Student: The target is methylated-DNA--[protein]-cysteine S-methyltransferase from Enterococcus.

Target sequence: MKETLYTQTFEVSDMQISLGVSDKGLVFAAPSSDCEKERATYQWLEDTQVTMPFVQYYQQYFNGQLPTISFALDLRGTPFQKQVWETLLTIDYGQVVTYKDIAQKMKRPSAVRAVANAIGKNPILIIVPCHRVIGSNGQLTGFGWGIPLKKKLLTLEKNILSTRAKG

Starting minibinder: GEQVRDFYRAMRPAFSGDPELARLLDEAYAAVRDRPELSDAERVEETFDRFAAAAPKDVKVERRDSGNQSVYIAGGVTFVVNN

Predicted structure:
């Protein structure tokens, strides 16, 4: 019997996002067209009350607002994958770092390829900010949801920071 | 606060199988949750720090900070505080 997650599918910024929440927190969030594995793995039970804070996060994010809410994540993966995703959480809004920077921050400088693989398997769009990790030459490869969306997210964050800059 | 209550609700179930760890978290939260001199984010930090200090060394607890974000990891749960 599949585990049940509380889910919602919603429209934002001309795209459709689906997300799923356990009793421990947000388990996944992705463009709805990219949720085949999540539909195969979990029983989805639509619930707008449990999911509402996370839906509001994405609505605020795409509206150019820096969300100030707190929430729990239920990160599921190997110990190494979870360490990578937890490290990504330290990349501030509007910042970019390289795959080498992440490997160095984990004190695993020889593991850049493994780090990149884990980053590409990120289960939670935006909140775990894999879009903020780029190649050393500025390449946008390695993002699990395609280069066009990565560009959109990076452009949005850059534009919002420039309008909020002091000078 | 709402953030320290959300933190406690997210973390507490992870320790339900270990009564001593559950008690340590309960005590840390109780000591801090109504402290009027602390902001909500400071209450999360203080609750976590009290739990981490009291927990056995083999219990994995981690905190990661960035410019506007603090991340608290314990019991397989990751709690994110945005400031």
């Amino acid at each position: 019997m599949k585990e049940t997650l509380y889910t919602q599918t919603f429209e934002v910024s001309d795209m459709q996002i689906s997300l799923g929440v356990s009793d421990k927190g947000l388990v996944f969030a992705a463009p709805s067209s990219d949720c085949e594995k999540e539909r195969a793995t979990y029983q989805w039970l639509e619930d707008t009350q449990v999911t509402m804070p996370f839906v509001q996060y994405y609505q605020q994010y795409f509206n150019g607002q820096l969300p100030t809410i707190s929430f729990a994540l239920d990160l599921r993966g190997t110990p190494f994958q979870k360490q990578v995703w937890e490290t990504l959480l330290t990349i501030d809004y509007g910042q970019v770092v390289t795959y080498k920077d992440i490997a160095q921050k984990m004190k695993r400088p020889s593991a850049v390829r493994a780090v990149a693989n884990a980053i590409g398997k990120n289960p939670i769009l935006i909140i775990v900010p894999c879009h903020r990790v780029i190649g050393s030459n500025g390449q946008l490869t390695g993002f699990g949801w395609g280069i066009p969306l990565k560009k959109k997210l990076l452009t949005l964050e850059k534009n919002i920071l420039s309008t909020r800059a002091k000078g | 606060g709402e953030q320290v209550r959300d933190f406690y609700r997210a973390m507490r179930p992870a320790f339900s199988g270990d009564p001593e760890l559950a008690r340590l978290l309960d005590e840390a939260y109780a000591a801090v949750r109504d402290r009027p001199e602390l902001s909500d984010a400071e209450r999360v930090e203080e609750t976590f720090d009290r739990f981490a200090a009291a927990a056995p060394k083999d219990v994995k607890v981690e905190r990661r900070d960035s410019g506007n974000q603090s991340v608290y990891i314990a019991g397989g749960v990751t709690f994110v505080v945005n400031n």

All structures and outcomes here are computed, and none is confirmed by experiment.

What does E62H+S66H do to the binder?

Tutor: It is expected to hurt badly. Position 62 no longer sets a negative charge near target E86, and H66 keeps the serine's contacts with target T90 and D92. However, binder R64 loses its salt bridge to E86, and binder G67 its backbone hydrogen bond to D92. Histidine may crowd this loop.

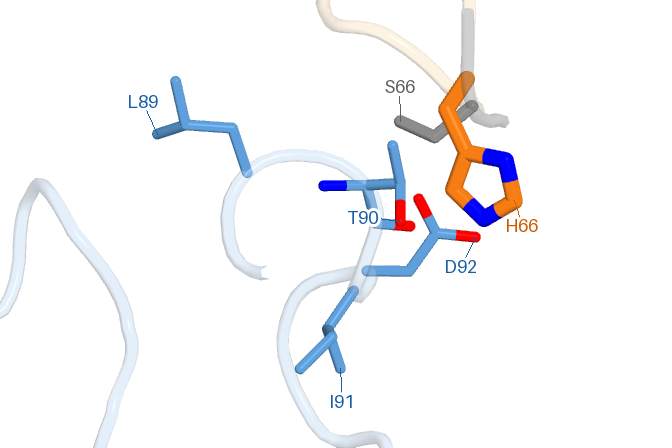
S66H beside target T90 and D92, with the old side chain gray, the new one orange and target residues blue. In every panel, a dashed line is a polar contact in that particular model; the discussion ignores those that don't recur across predictions.

Student: And I73V+F79L, from the starting design?

Tutor: That is a poorer predicted binder. Both strand residues shrink: V73 hardly reaches target E86, and L79 touches only A72 of the target's S70, F71 and A72, which phenylalanine covered. New contacts elsewhere apparently fail to compensate.

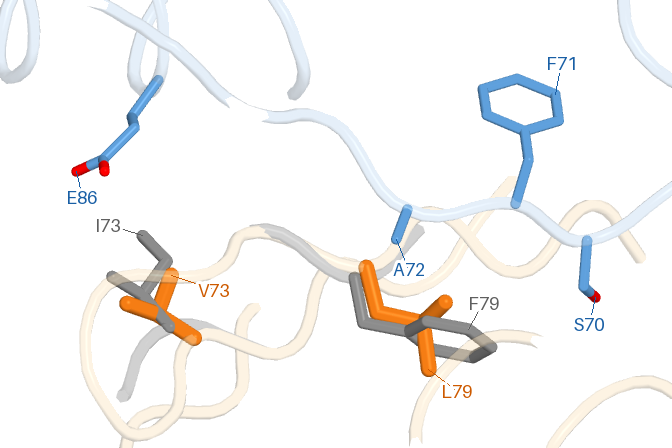
F79L and I73V with target S70, F71, A72 and E86.

Student: What about Q69D+T78I?

Tutor: It ranks far lower. Originally, binder Q69 grazes target L89, while binder T78 pairs backbones with target L73. The variant cannot be placed reliably on the target, so contacts cannot tell us which substitution matters.

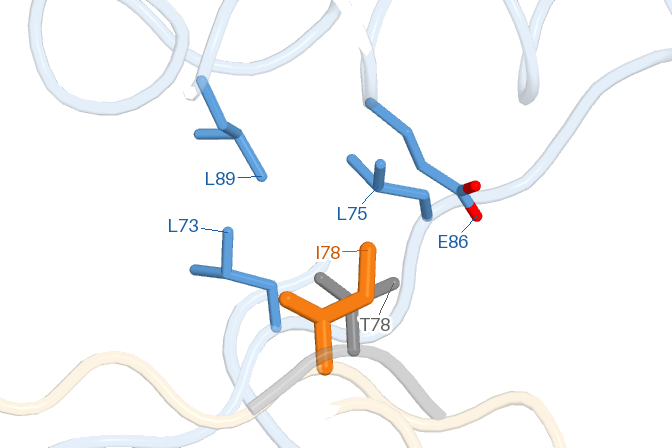
T78I with target L73, L75, E86 and L89.

Student: How does R64L+N82S fare?

Tutor: The calculation favors it, making it the current lead. Binder L64 gives up arginine's salt bridge to target E86 and hydrogen bond to T87, but still rests against E86 and T90, suggesting that nonpolar packing suffices there. On the binder's last strand, S82 stays against target T68 and shifts its hydrogen bond from the backbone of I69 to that of P67. Either substitution could supply the gain.

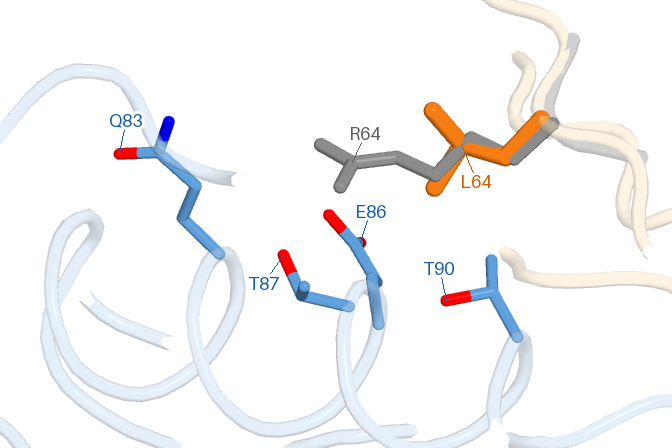
R64L beside target E86, T87 and T90.

Student: Building on that, what happens with D6N+S82E?

Tutor: It ranks lower. Helix position 6 only brushes target S70 either way. Binder E82 still touches target T68 but loses the hydrogen bond to P67, perhaps because glutamate is too long to reach back to the nearby backbone.

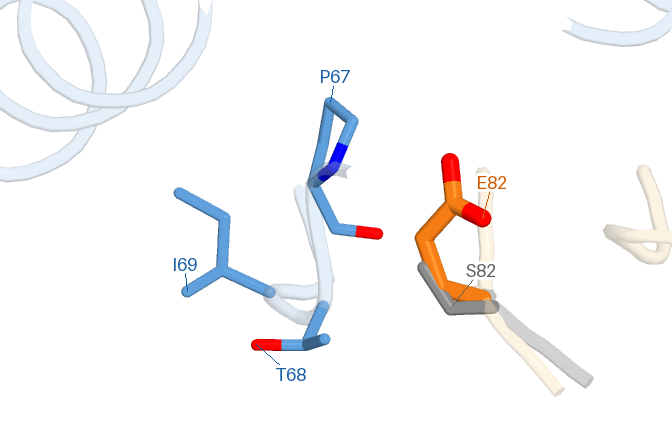
S82E with target P67, T68 and I69.

Student: Next is F7D+N68R.

Tutor: This step is disfavored. Helix residue D7 gains a hydrogen bond to target S70, which phenylalanine scarcely touched. Loop residue R68 keeps its hold on target D92 but trades a hydrogen bond to the Y93 backbone for packing. Binder A10 also leaves target F71. Removing an aromatic might disturb the binder's own packing, too.

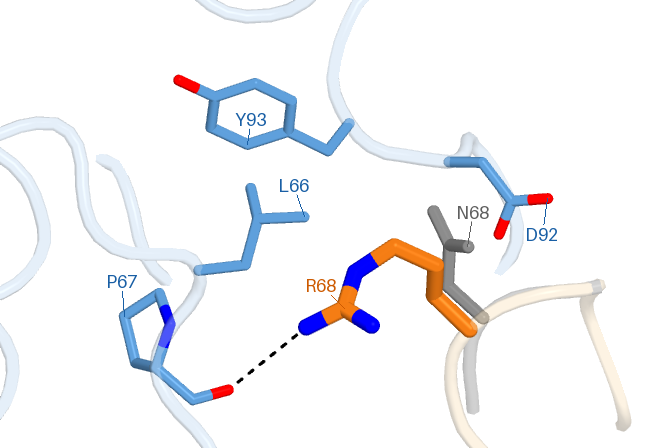
N68R near target D92 and Y93.

Student: What do the predictions say about S66T+I73R?

Tutor: It is a much poorer predicted binder. Binder T66 retains the contacts with target T90 and D92, and R73 adds a salt bridge to target E86. Binder A10 and A14 lose their contacts with target F71 and K24, but the contacts don't clearly explain so large a drop.

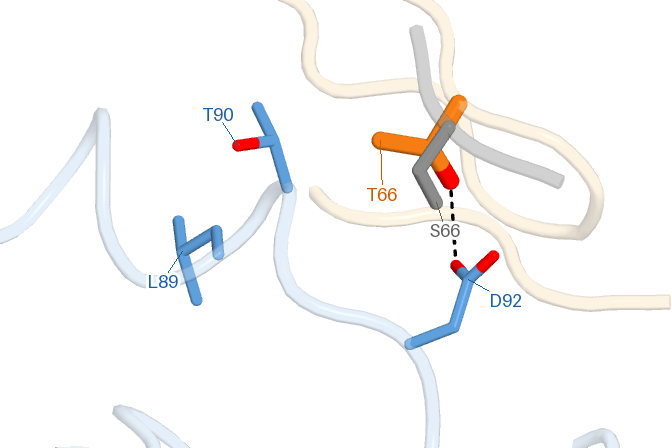
S66T with target L89, T90 and D92.

Student: And Q3K+V81A?

Tutor: It is expected to help and becomes the current lead. Neither position makes much contact: K3 skims target T68, I69 and S70, while position 81 goes from brushing S70 to brushing I69. Nearby, binder D6 gains a hydrogen bond to target S70, F79 regains S70, and T78 reaches target L75. The benefit may come indirectly, from how the binder settles.

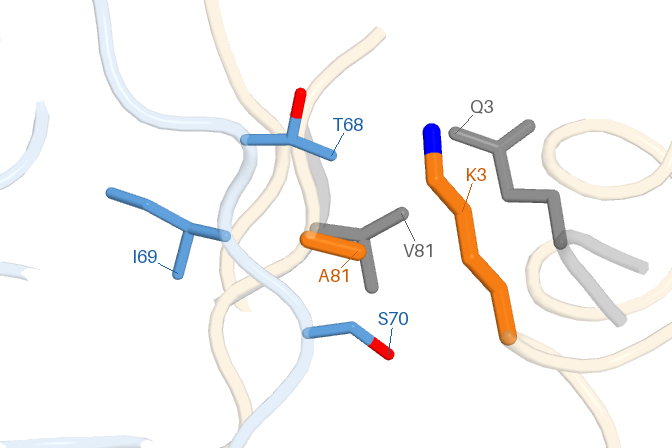
Q3K and V81A near target T68, I69 and S70.

Student: How does I73R+S82N compare with that?

Tutor: It ranks far lower. Binder R73 again forms a salt bridge with target E86. In the current lead, binder S82 pairs backbones with target I69; N82 loses that pairing, though it still bonds to I69 and adds a bond to S70. Binder V80 also slips off I69, suggesting a less snug strand.

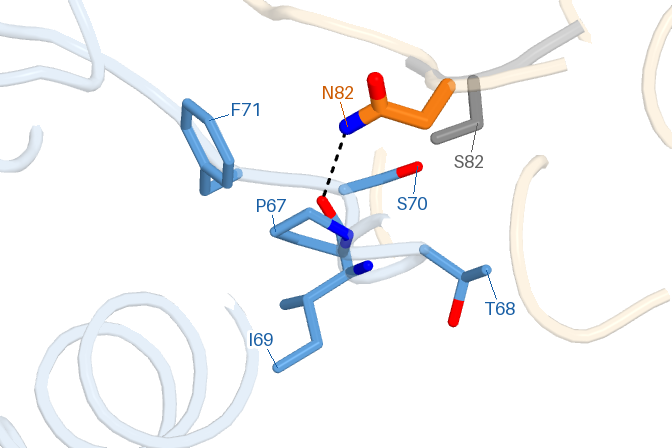
S82N beside target T68, I69 and S70.

Student: What about D65N+I73R?

Tutor: It ranks about level, so the current lead stays. Strand position 65 remains at the fringe of target T90. Binder R73 makes its salt bridge, while L64 loses contact with target E86. Arginine thus seems tolerable, which casts suspicion on S66T and S82N in the earlier drops.

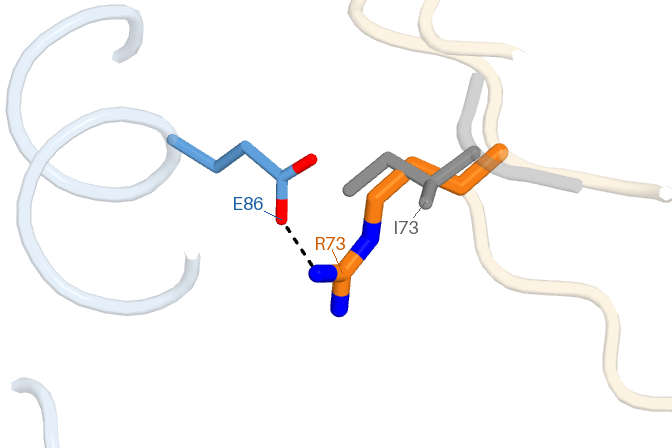
I73R beside target E86.

Student: What does I73V+F79W do?

Tutor: The calculation strongly disfavors it. Binder V73 still packs against target E86, and W79 covers target S70, F71 and A72 as phenylalanine did. Binder K60 gains a salt bridge to E86, but D6 loses target S70 and T78 loses L75. Tryptophan's bulk might shift the binder, though I73V could also be responsible.

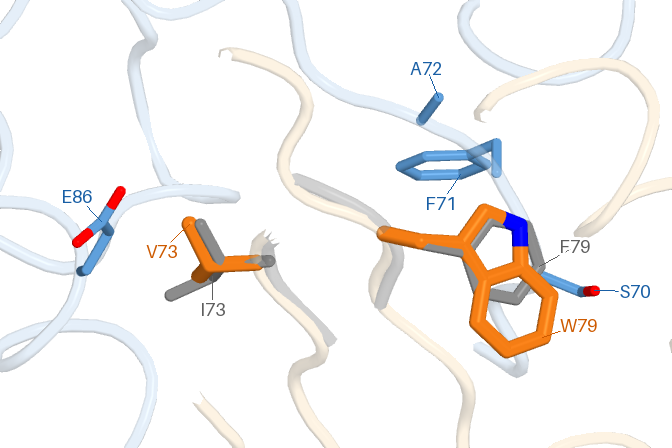
F79W and I73V with target S70, F71, A72 and E86.

Student: And A10M+L64F?

Tutor: It is expected to hurt. Helix residue M10 reaches target F71 and A72, where alanine made little contact. Binder F64 keeps target T90 but loses E86, so a rigid ring may fit this helix surface less well than leucine.

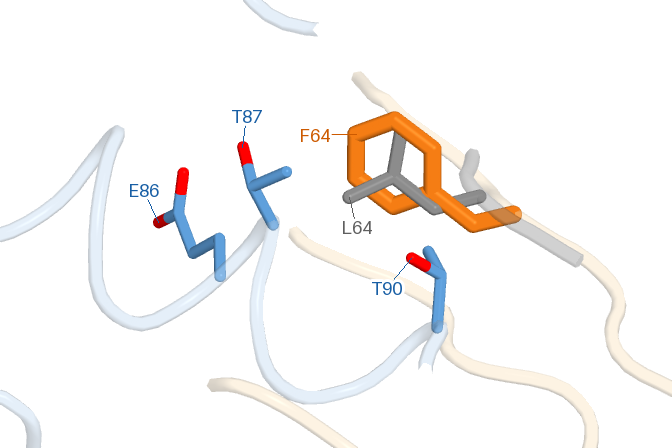
L64F with target E86, T87 and T90.

Student: How about V80P+A81I?

Tutor: That is a far poorer predicted binder. Binder V80 pairs backbones with target F71 and packs against I69, L73 and L89. Proline has no backbone NH to donate, and the F71 pairing disappears, along with the L89 contact and binder S82's bonds to I69. Position 81 stays peripheral, so proline is the likelier cause.

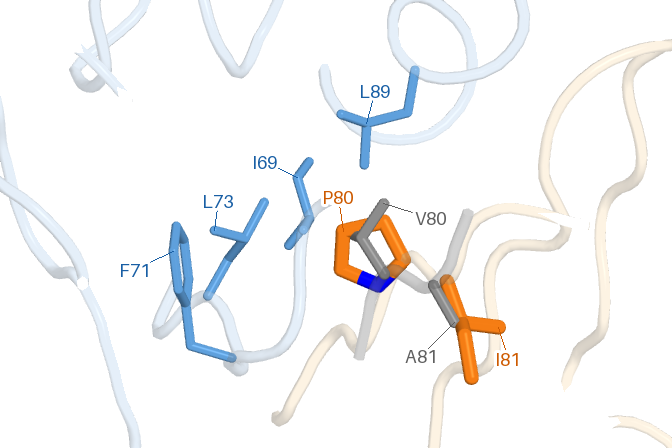
V80P and A81I with target I69, F71, L73 and L89.

Student: What happens with F79S+V80I?

Tutor: It is expected to hurt greatly. Binder S79 largely vacates the target patch at S70, F71 and A72. Binder I80 keeps the F71 pairing but loses target I69, and binder S82's pairing with I69 goes too. Both the lost ring and the extra bulk at 80 could contribute.

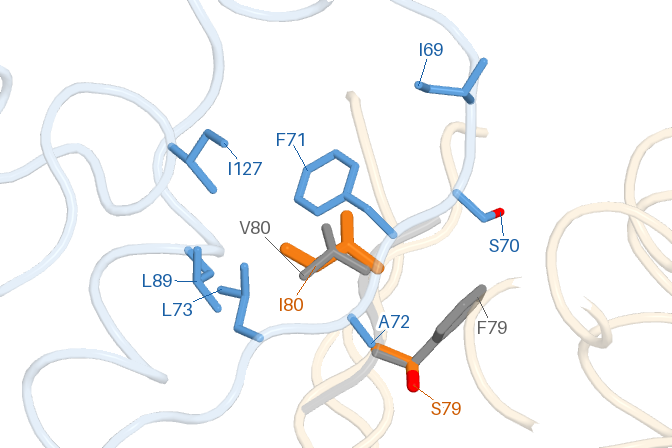
V80I and F79S with target I69, S70, F71, A72, L73 and L89.

Student: And D6N+E45A?

Tutor: It ranks higher and becomes the current lead. Binder N6 keeps a hydrogen bond to target S70 and adds one to its backbone, plausibly because an amide can donate as well as accept. Helix position 45 makes no lasting target contact either way, though an indirect effect is possible. D6N ranked lower alongside S82E, so that partner or the earlier background probably mattered.

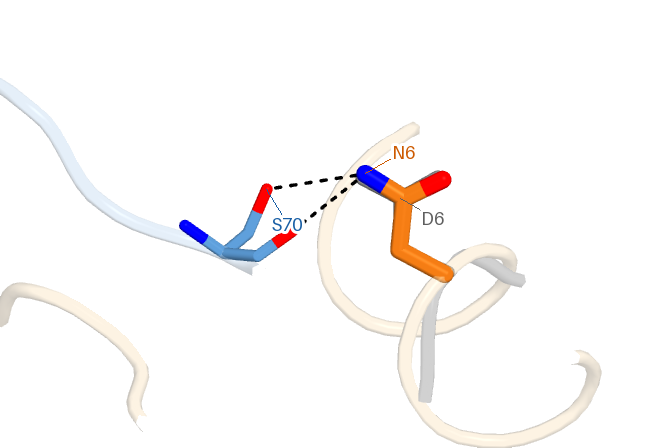
D6N beside target S70.

Student: Which design is best overall, and what does this target want?

Tutor: This last design ranks far above the start, with a confidently predicted interface. It carries Q3K+D6N+E45A+R64L+V81A+N82S.

Final sequence: GEKVRNFYRAMRPAFSGDPELARLLDEAYAAVRDRPELSDAERVAETFDRFAAAAPKDVKVERLDSGNQSVYIAGGVTFVASN

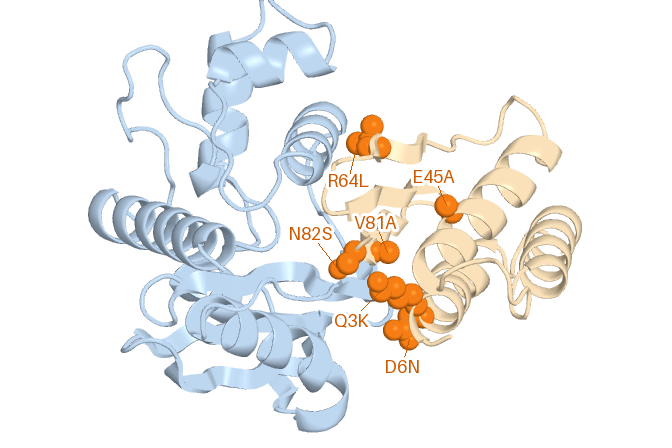
The final complex, with the target pale blue, the binder pale orange and side chains that differ from the start as orange spheres.

The predictions favor a binder strand whose T78, V80 and S82 pair backbones with target L73, F71 and I69. They favor phenylalanine at 79 over target S70 to A72, compact nonpolar valine at 80, small serine at 82, and an amide at binder position 6 facing target S70.

Against the target helix at E86, L89 and T90, they favor nonpolar packing from binder L64, V71 and I73; salt bridges to E86 bring no evident gain. Small polar S66 and N68, with G67 between them, suit the target loop at D92 and Y93.

They suggest avoiding proline at binder position 80, larger residues at 66 or 82, an aromatic at 64, and replacing F79. Since substitutions came in pairs, each single preference remains an inference.